# A helical minibinder on a SLAP domain-containing protein

Our starting design was an 85-residue minibinder that laid helices 1 and 4 against a SLAP domain-containing protein from Lactobacillus crispatus. Every structure and outcome here came from computation, and none from an experiment.

The target sequence: MINGSEETTTVSTQDNTTTEILLTHNAYVYDSEANPIYQNDNKLVLKAGDTIKPLDNGKKYSIKGKLFYKVAKNQFVKVANTVSYYKLAHNSFVYNKHGKAVKKNGKRILLKKNKHISLHSDKVVKIKGKKFYQLKDGSFIKARNVKRIG

The starting binder: DLELIKKYIKDQLEEFRHAMRQLDEDFEEEAKEAGMSAGEIESKRITKKEMAESESEISEAVLKGEDPEVVQMELINKFLERRAQ

Predicted starting complex, target first:
Amino acid sequence: MINGSEETTTVSTQDNTTTEILLTHNAYVYDSEANPIYQNDNKLVLKAGDTIKPLDNGKKYSIKGKLFYKVAKNQFVKVANTVSYYKLAHNSFVYNKHGKAVKKNGKRILLKKNKHISLHSDKVVKIKGKKFYQLKDGSFIKARNVKRIG
Amino acid sequence: DLELIKKYIKDQLEEFRHAMRQLDEDFEEEAKEAGMSAGEIESKRITKKEMAESESEISEAVLKGEDPEVVQMELINKFLERRAQ
């Protein structure tokens, strides 16, 4: 007898460029007309702290003047619920894209612990084997010094 | 309040130690890329005595009402300059 060694075909739409995005707030799920989706008479809600994998390479859909990520067929989550806040868990040096310390007036720049920061992306960037996050200004900080808040 | 000052000093010292560890890691990697021996790399790390003296300077700054972060940056830059020699 042939046991079912047939693979389950992964012909689902390819999400080869899947980007996980953290929900920073509880997020209602909406249909393509921005109507809340209900489950058991309650609005379907995704919890803060969970991640989503937006479809269509993270395309932001404009529906009734608000921006959404598509998370499944006919299911959308507001982009506003993925806005992330970050702070420094430690005093942190600043690096350039080559992994070298950035200096101002010949001195290293040290950002203070607990400073709120804005990341260019929440993807880790490796430079010479070390893990960094890129800041919105194009500089880099060691990833171990970044704490997601909120 | 004395307990708040002690906690503040403790936090400042922990951040200085963290910064110095990062500097040592950066130095070690740069030195290895430049072909420096492990013995020479170790000889250029901050010593226990130097760390204790630096921590005392930071603590004294807090107690005098001076900005301990300014003292920390001065110490960091002093060690960096010595390593560049």

The site was mostly loops, rich in lysine and arginine. On binder helix 1, Glu15 and His18 met target His90, while Ala19, Gln22 and Leu23 gathered around target Phe93, joined by Ile76 from helix 4. Further along, binder Glu25, Asp26 and Glu29 faced positive charges. Helix 4 ran past target Lys112, Leu110, Lys107 and Arg108.

We'll compare each mutant with the parent sequence, meaning the best design up to that point.

## Around target Asn91, Phe93 and Lys100

The first replacement was Q72Y, on helix 4, where the glutamine only grazed target Asn91. With Q72Y in place, predicted binding stayed about level, so the parent sequence stood. The tyrosine hydrogen-bonded to Asn91 and lay against target Leu110, but binder Glu29 lost its salt bridge to target Lys130, perhaps offsetting the gain.

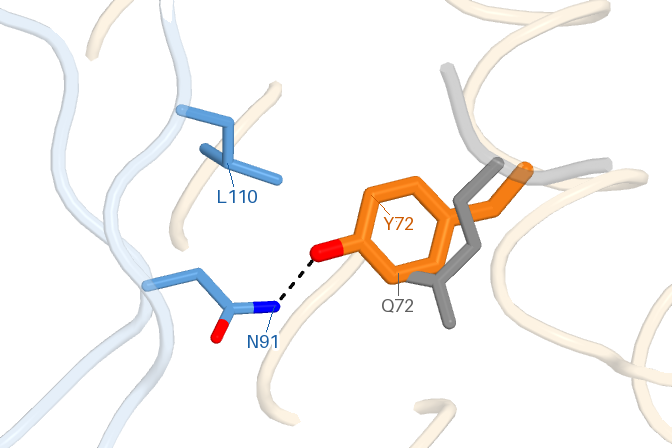
Q72Y with target Asn91 and Leu110, the old side chain in gray, the new one in orange and the target's residues in blue. The close-ups each come from a single predicted structure, whose polar contacts are dashed; the discussion ignores those that don't recur across predictions.

Next came E30D, shortening a helix 1 glutamate that brushed target Lys100. The mutant was predicted to lose affinity and was set aside. It had no reliable pose to inspect, though aspartate's poorer fit in helices may have mattered.

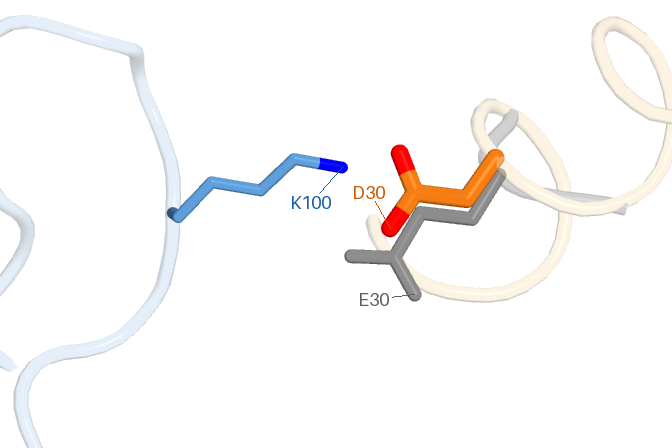
E30D, laid onto the earlier design's pose, with target Lys100.

Binder Leu23 rested against target Phe93 and Arg108. Grafting L23W onto the parent sequence loosened its modelled grip, and we kept leucine. The complex could not be placed with confidence; possibly the bulky ring had too little room.

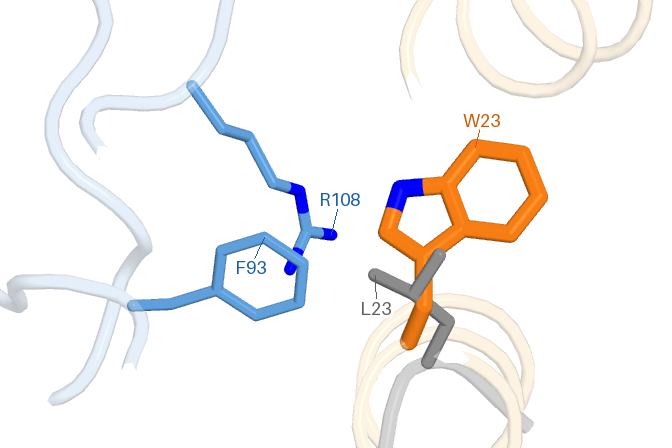
L23W with target Phe93 and Arg108.

L23M put a flexible chain between those same target residues. With it, the predicted association seemed to hold, and the parent sequence remained. Methionine reached both only lightly, which suggested that close packing mattered less here than modest size.

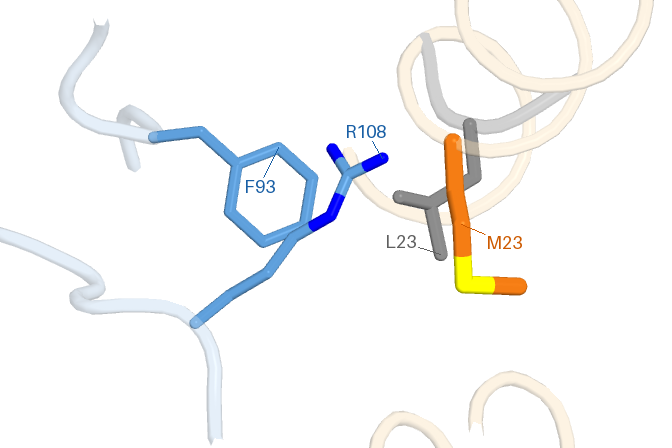
L23M with target Phe93 and Arg108.

## Helix 4 near target Lys112 and Leu110

E69N removed the charge from a glutamate that lay against target Lys112 and formed a salt bridge with it. The target was predicted to find this mutant an essentially unchanged partner, so it was not adopted. Asparagine kept the packing without the bridge, and binder Met73 gained contact with target Arg108. Either the bridge was worth little or that contact compensated.

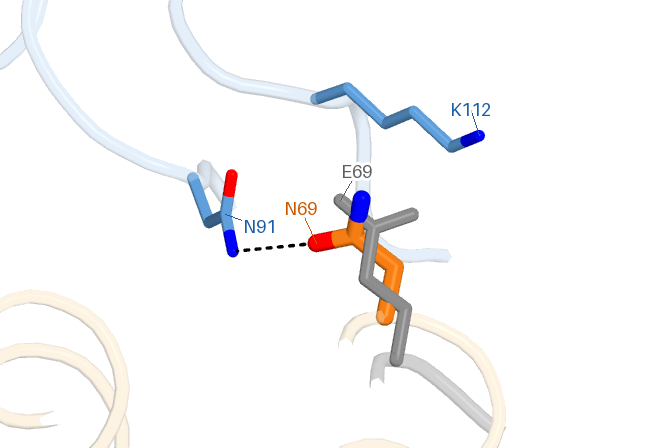
E69N with target Asn91 and Lys112.

Q72L returned to the glutamine at the fringe of target Asn91. Computed binding stayed about level, and glutamine remained. Leucine just reached target Leu110. With tyrosine also making little difference, this position looked tolerant.

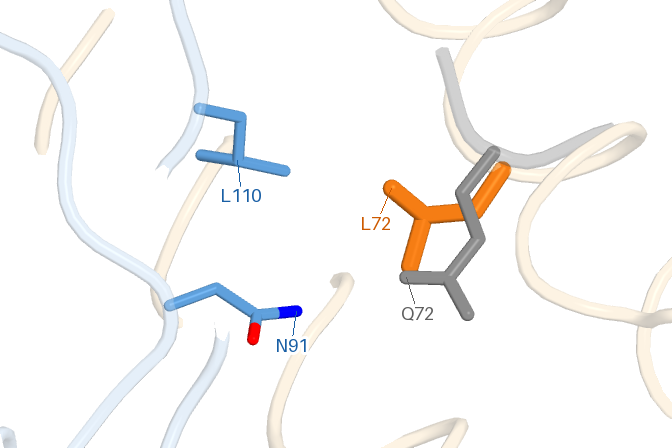
Q72L with target Asn91 and Leu110.

## Facing target Lys130 and Arg108

E29K reversed the charge of a helix 1 glutamate that packed and paired with target Lys130. This mutant was expected to lose affinity and was dropped. No dependable pose emerged, but repulsion from target Lys128 and Lys130 was a plausible cause.

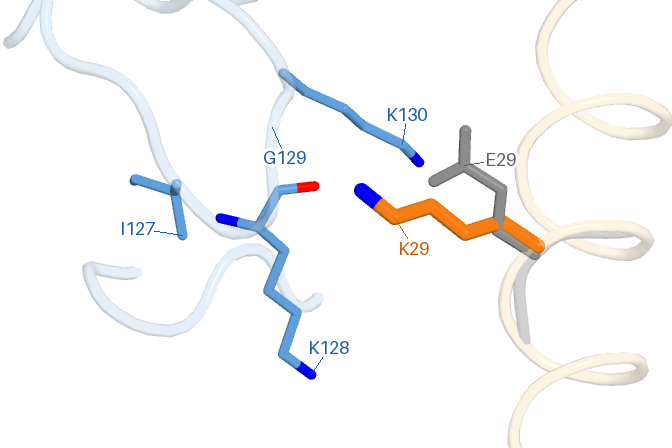
E29K, laid onto the earlier design's pose, with target Ile127, Lys128, Gly129 and Lys130.

Then came D26E with E30A. Binder Asp26 packed against and hydrogen-bonded to target Tyr95, and made salt bridges with Arg108, Lys130 and Lys142; binder Glu30 skimmed target Lys100. Grafting in the pair loosened the predicted grip, and neither was kept. The pose was uncertain. A longer acid might have fitted that network poorly, but we could not separate the replacements.

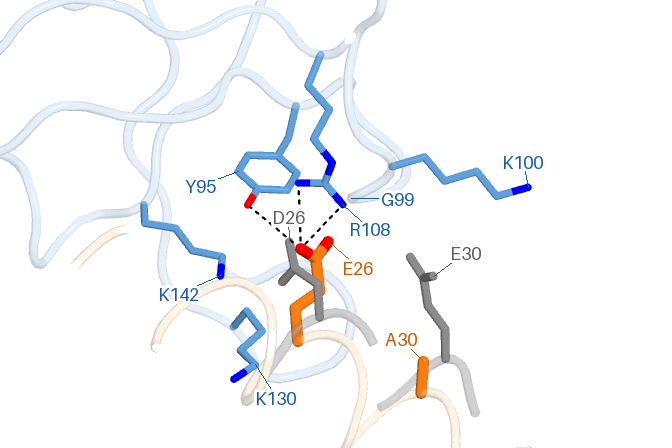
D26E and E30A with target Tyr95, Gly99, Lys100, Arg108, Lys130 and Lys142.

On helix 4, L80E replaced a leucine lying against target Arg108. The modelled association improved greatly, and this became the parent sequence. Glutamate preserved the packing and added salt bridges to target Lys103 and Arg108, although binder Leu23 lost touch with target Phe93. An acid probably suited this spot because it could both lie along the arginine and answer its charge.

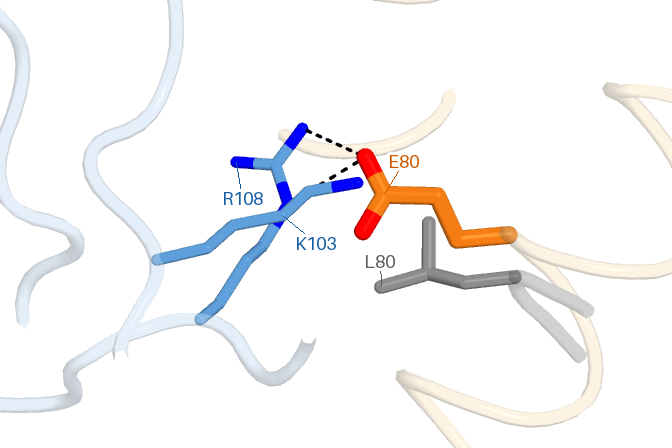
L80E with target Lys103 and Arg108.

In this new parent sequence, binder Glu29 leaned on target Lys128. With E29T engineered in, the target was predicted to find a much looser partner, and we kept glutamate. There was no trustworthy pose to explain the drop.

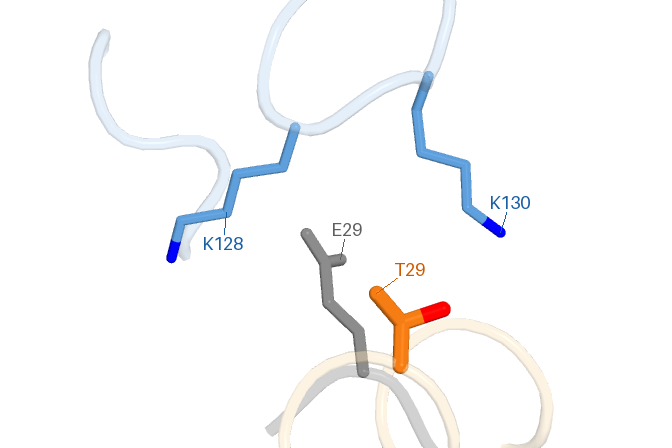
E29T, laid onto the earlier design's pose, with target Lys128 and Lys130.

## Along helix 1 and across to target Lys112

The next mutant combined E29T, at that Lys128 contact, with A19N, where the alanine touched target Phe93. With both in place, predicted binding stayed about level, leaving the parent sequence as it was. Asn19 still met Phe93, while Thr29 packed against Lys128 and hydrogen-bonded to target Lys130. Threonine could apparently be accommodated, though the contacts did not reveal why the pair fared better than E29T alone.

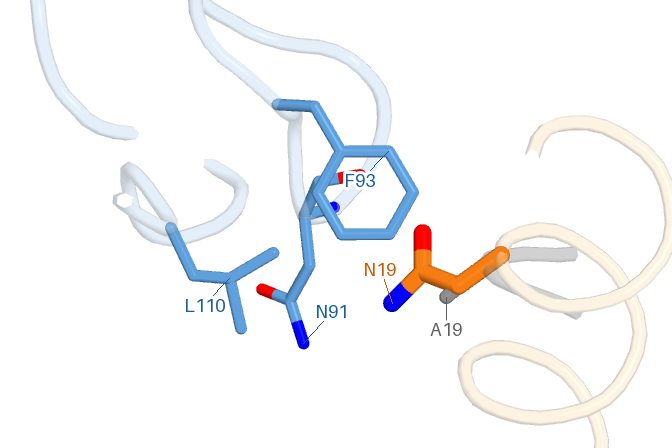
A19N with target Asn91, Phe93 and Leu110.

E69D shortened the helix 4 acid that packed and paired with target Lys112. The mutant was predicted to gain affinity and became the parent sequence. Aspartate made the same kinds of contact, so these did not explain the gain. Since asparagine had changed little, shortness and charge may have helped in combination.

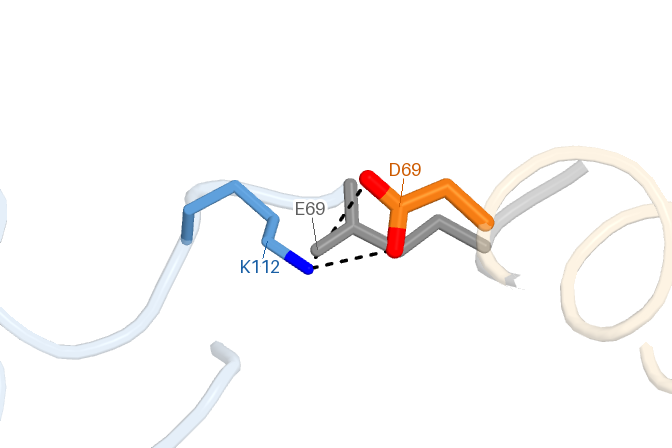
E69D with target Lys112.

We then saw A19N alone, again replacing the alanine against target Phe93. Grafting it onto the parent sequence loosened the computed grip, so alanine stayed. Asparagine kept that contact and added a hydrogen bond to the backbone of target Asn91. Perhaps the bond did not repay the cost of burying a polar group.

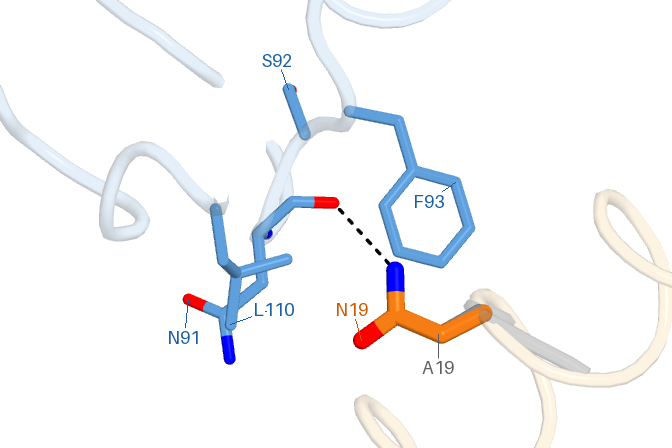
A19N with target Asn91, Ser92, Phe93 and Leu110.

H18F and E29H came together. Binder His18 lay against target His90 and hydrogen-bonded to Asn145, and binder Glu29 now paired with target Lys130. The predicted association seemed to deteriorate, and both were discarded. Phe18 kept the packing but lost the hydrogen bond. His29 packed against Lys130 and bonded to the backbone of target Lys128. Binder Asp26 gained a bridge to Lys130, while binder Glu33 lost one to Lys128. The lost polar contacts may have dominated, but neither replacement could be singled out.

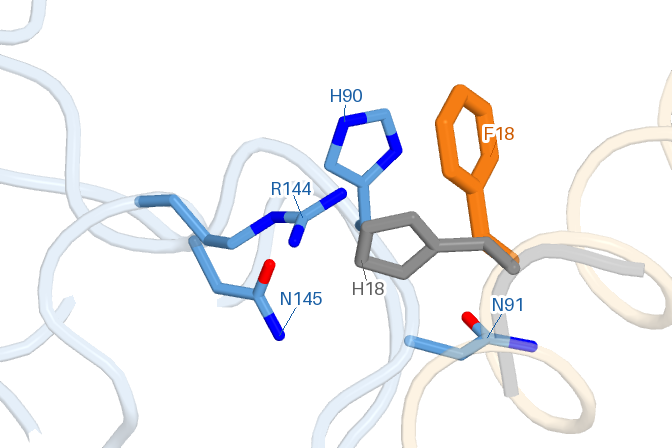
H18F with target His90, Asn91, Arg144 and Asn145.

A19E with D69E changed the alanine on target Phe93 and restored the longer acid where aspartate packed and paired with target Lys112. The target was expected to find this a looser partner, so the parent sequence stood. Glu19 hydrogen-bonded to target Asn91 and touched Asn91, Phe93 and Leu110; Glu69 kept the bridge without the packing. Undoing E69D could have accounted for the loss, leaving Glu19's effect unclear.

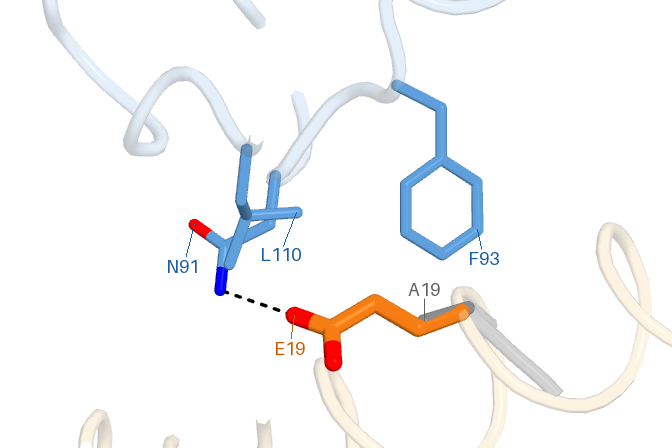
A19E with target Asn91, Phe93 and Leu110.

## Helix 1 beside target Tyr95 and Arg144

Q22E was paired with E29T. Binder Gln22 sat against target Phe93 and hydrogen-bonded to Asn145, while binder Glu29 bridged to target Lys130. With these in place, predicted binding rose, and both entered the parent sequence.

Glu22 kept the glutamine's contacts and added a salt bridge to target Arg144, and Thr29 hydrogen-bonded to Lys130. Binder Glu25 gained a backbone hydrogen bond with Lys130, Asp26 bridged to that lysine, and Glu33 settled against target Lys128. The new charge at 22 was an appealing explanation, given threonine's mixed history, but Q22E was never tested alone.

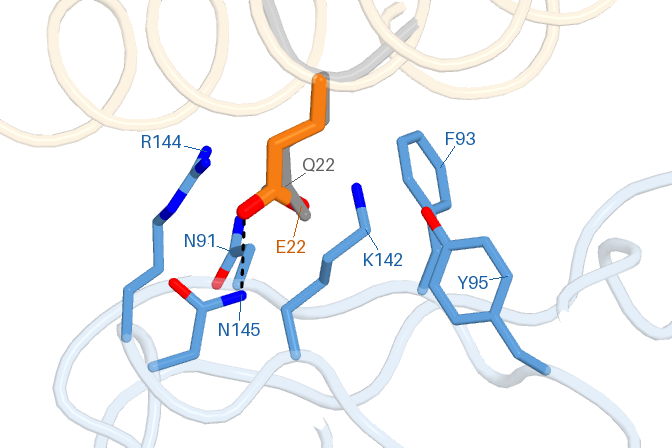
Q22E with target Asn91, Phe93, Tyr95, Lys142, Arg144 and Asn145.

D26F put a ring in place of the aspartate that engaged target Tyr95, Arg108, Lys130 and Lys142. The mutant was predicted to lose a great deal of affinity and was not kept. Phenylalanine packed against target Tyr95, Lys130, Phe132 and Lys142, and binder Glu22 gained a hydrogen bond to Tyr95. But the aspartate's polar network vanished, along with Glu25's backbone bond to Lys130 and binder Glu80's bridge to target Lys103. Packing apparently could not substitute for a well-placed charge.

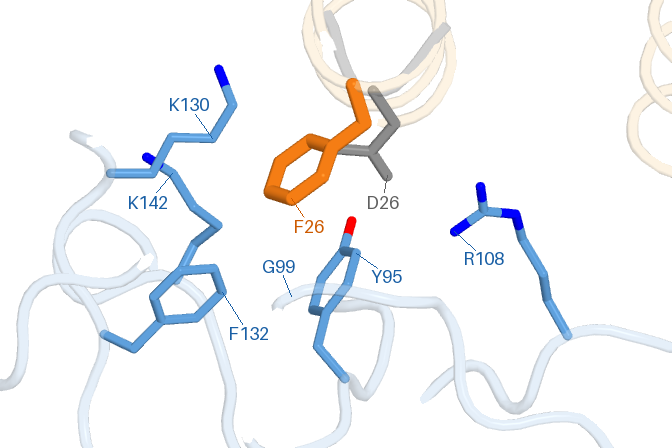
D26F with target Tyr95, Gly99, Arg108, Lys130, Phe132 and Lys142.

E25W replaced the glutamate that bridged to target Arg144 and shared a backbone hydrogen bond with Lys130. Grafting it in loosened the modelled grip sharply, so glutamate stayed. Tryptophan lay against Arg144 but made neither polar contact, which probably explained the loss.

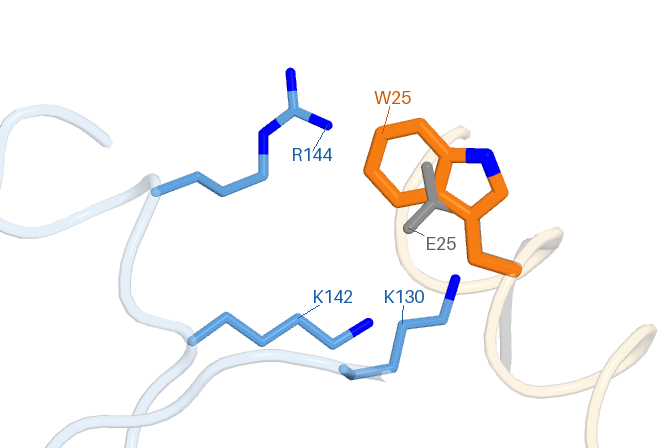
E25W with target Lys130, Lys142 and Arg144.

## The whole interface

The best design carried Q22E, E29T, E69D and L80E. It had a confidently modelled interface and was predicted to bind far better than the start.

Its sequence: DLELIKKYIKDQLEEFRHAMRELDEDFETEAKEAGMSAGEIESKRITKKEMAESESEISEAVLKGEDPDVVQMELINKFEERRAQ

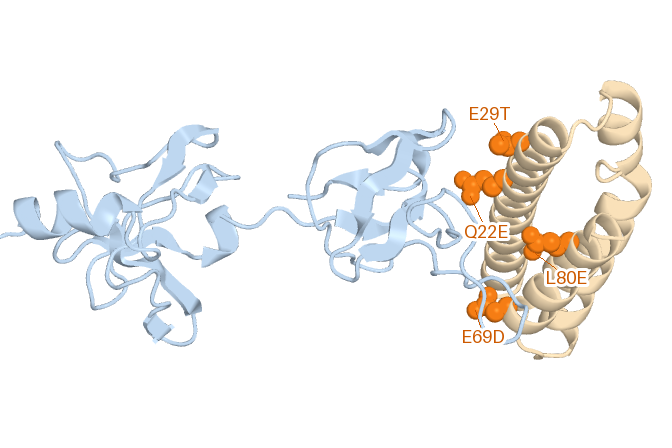
The final complex, with the target in pale blue, the binder in pale orange and the side chains that differ from the start as orange spheres.

So what did this target want? The predictions favored acids placed against its positive charges: binder Glu80 by target Lys103 and Arg108, Glu25 by Arg144, Asp69 by Lys112, and Asp26 among Tyr95, Arg108, Lys130 and Lys142. Binder Glu22 and Thr29 were favored as a pair.

Around target Phe93 and Arg108, they favored modest nonpolar side chains, with alanine at binder position 19 and leucine or methionine at 23. Binder Glu15, His18, Met73 and Ile76 also carried the interface, though none was varied alone, and position 72 was permissive.

The predictions argued against aromatic rings at binder positions 23, 25 and 26, lysine at 29 and aspartate at 30. Asparagine at 19 and threonine at 29 were also disfavored when introduced alone. Above all, they favored pairing the target's charges over simply covering more of its surface.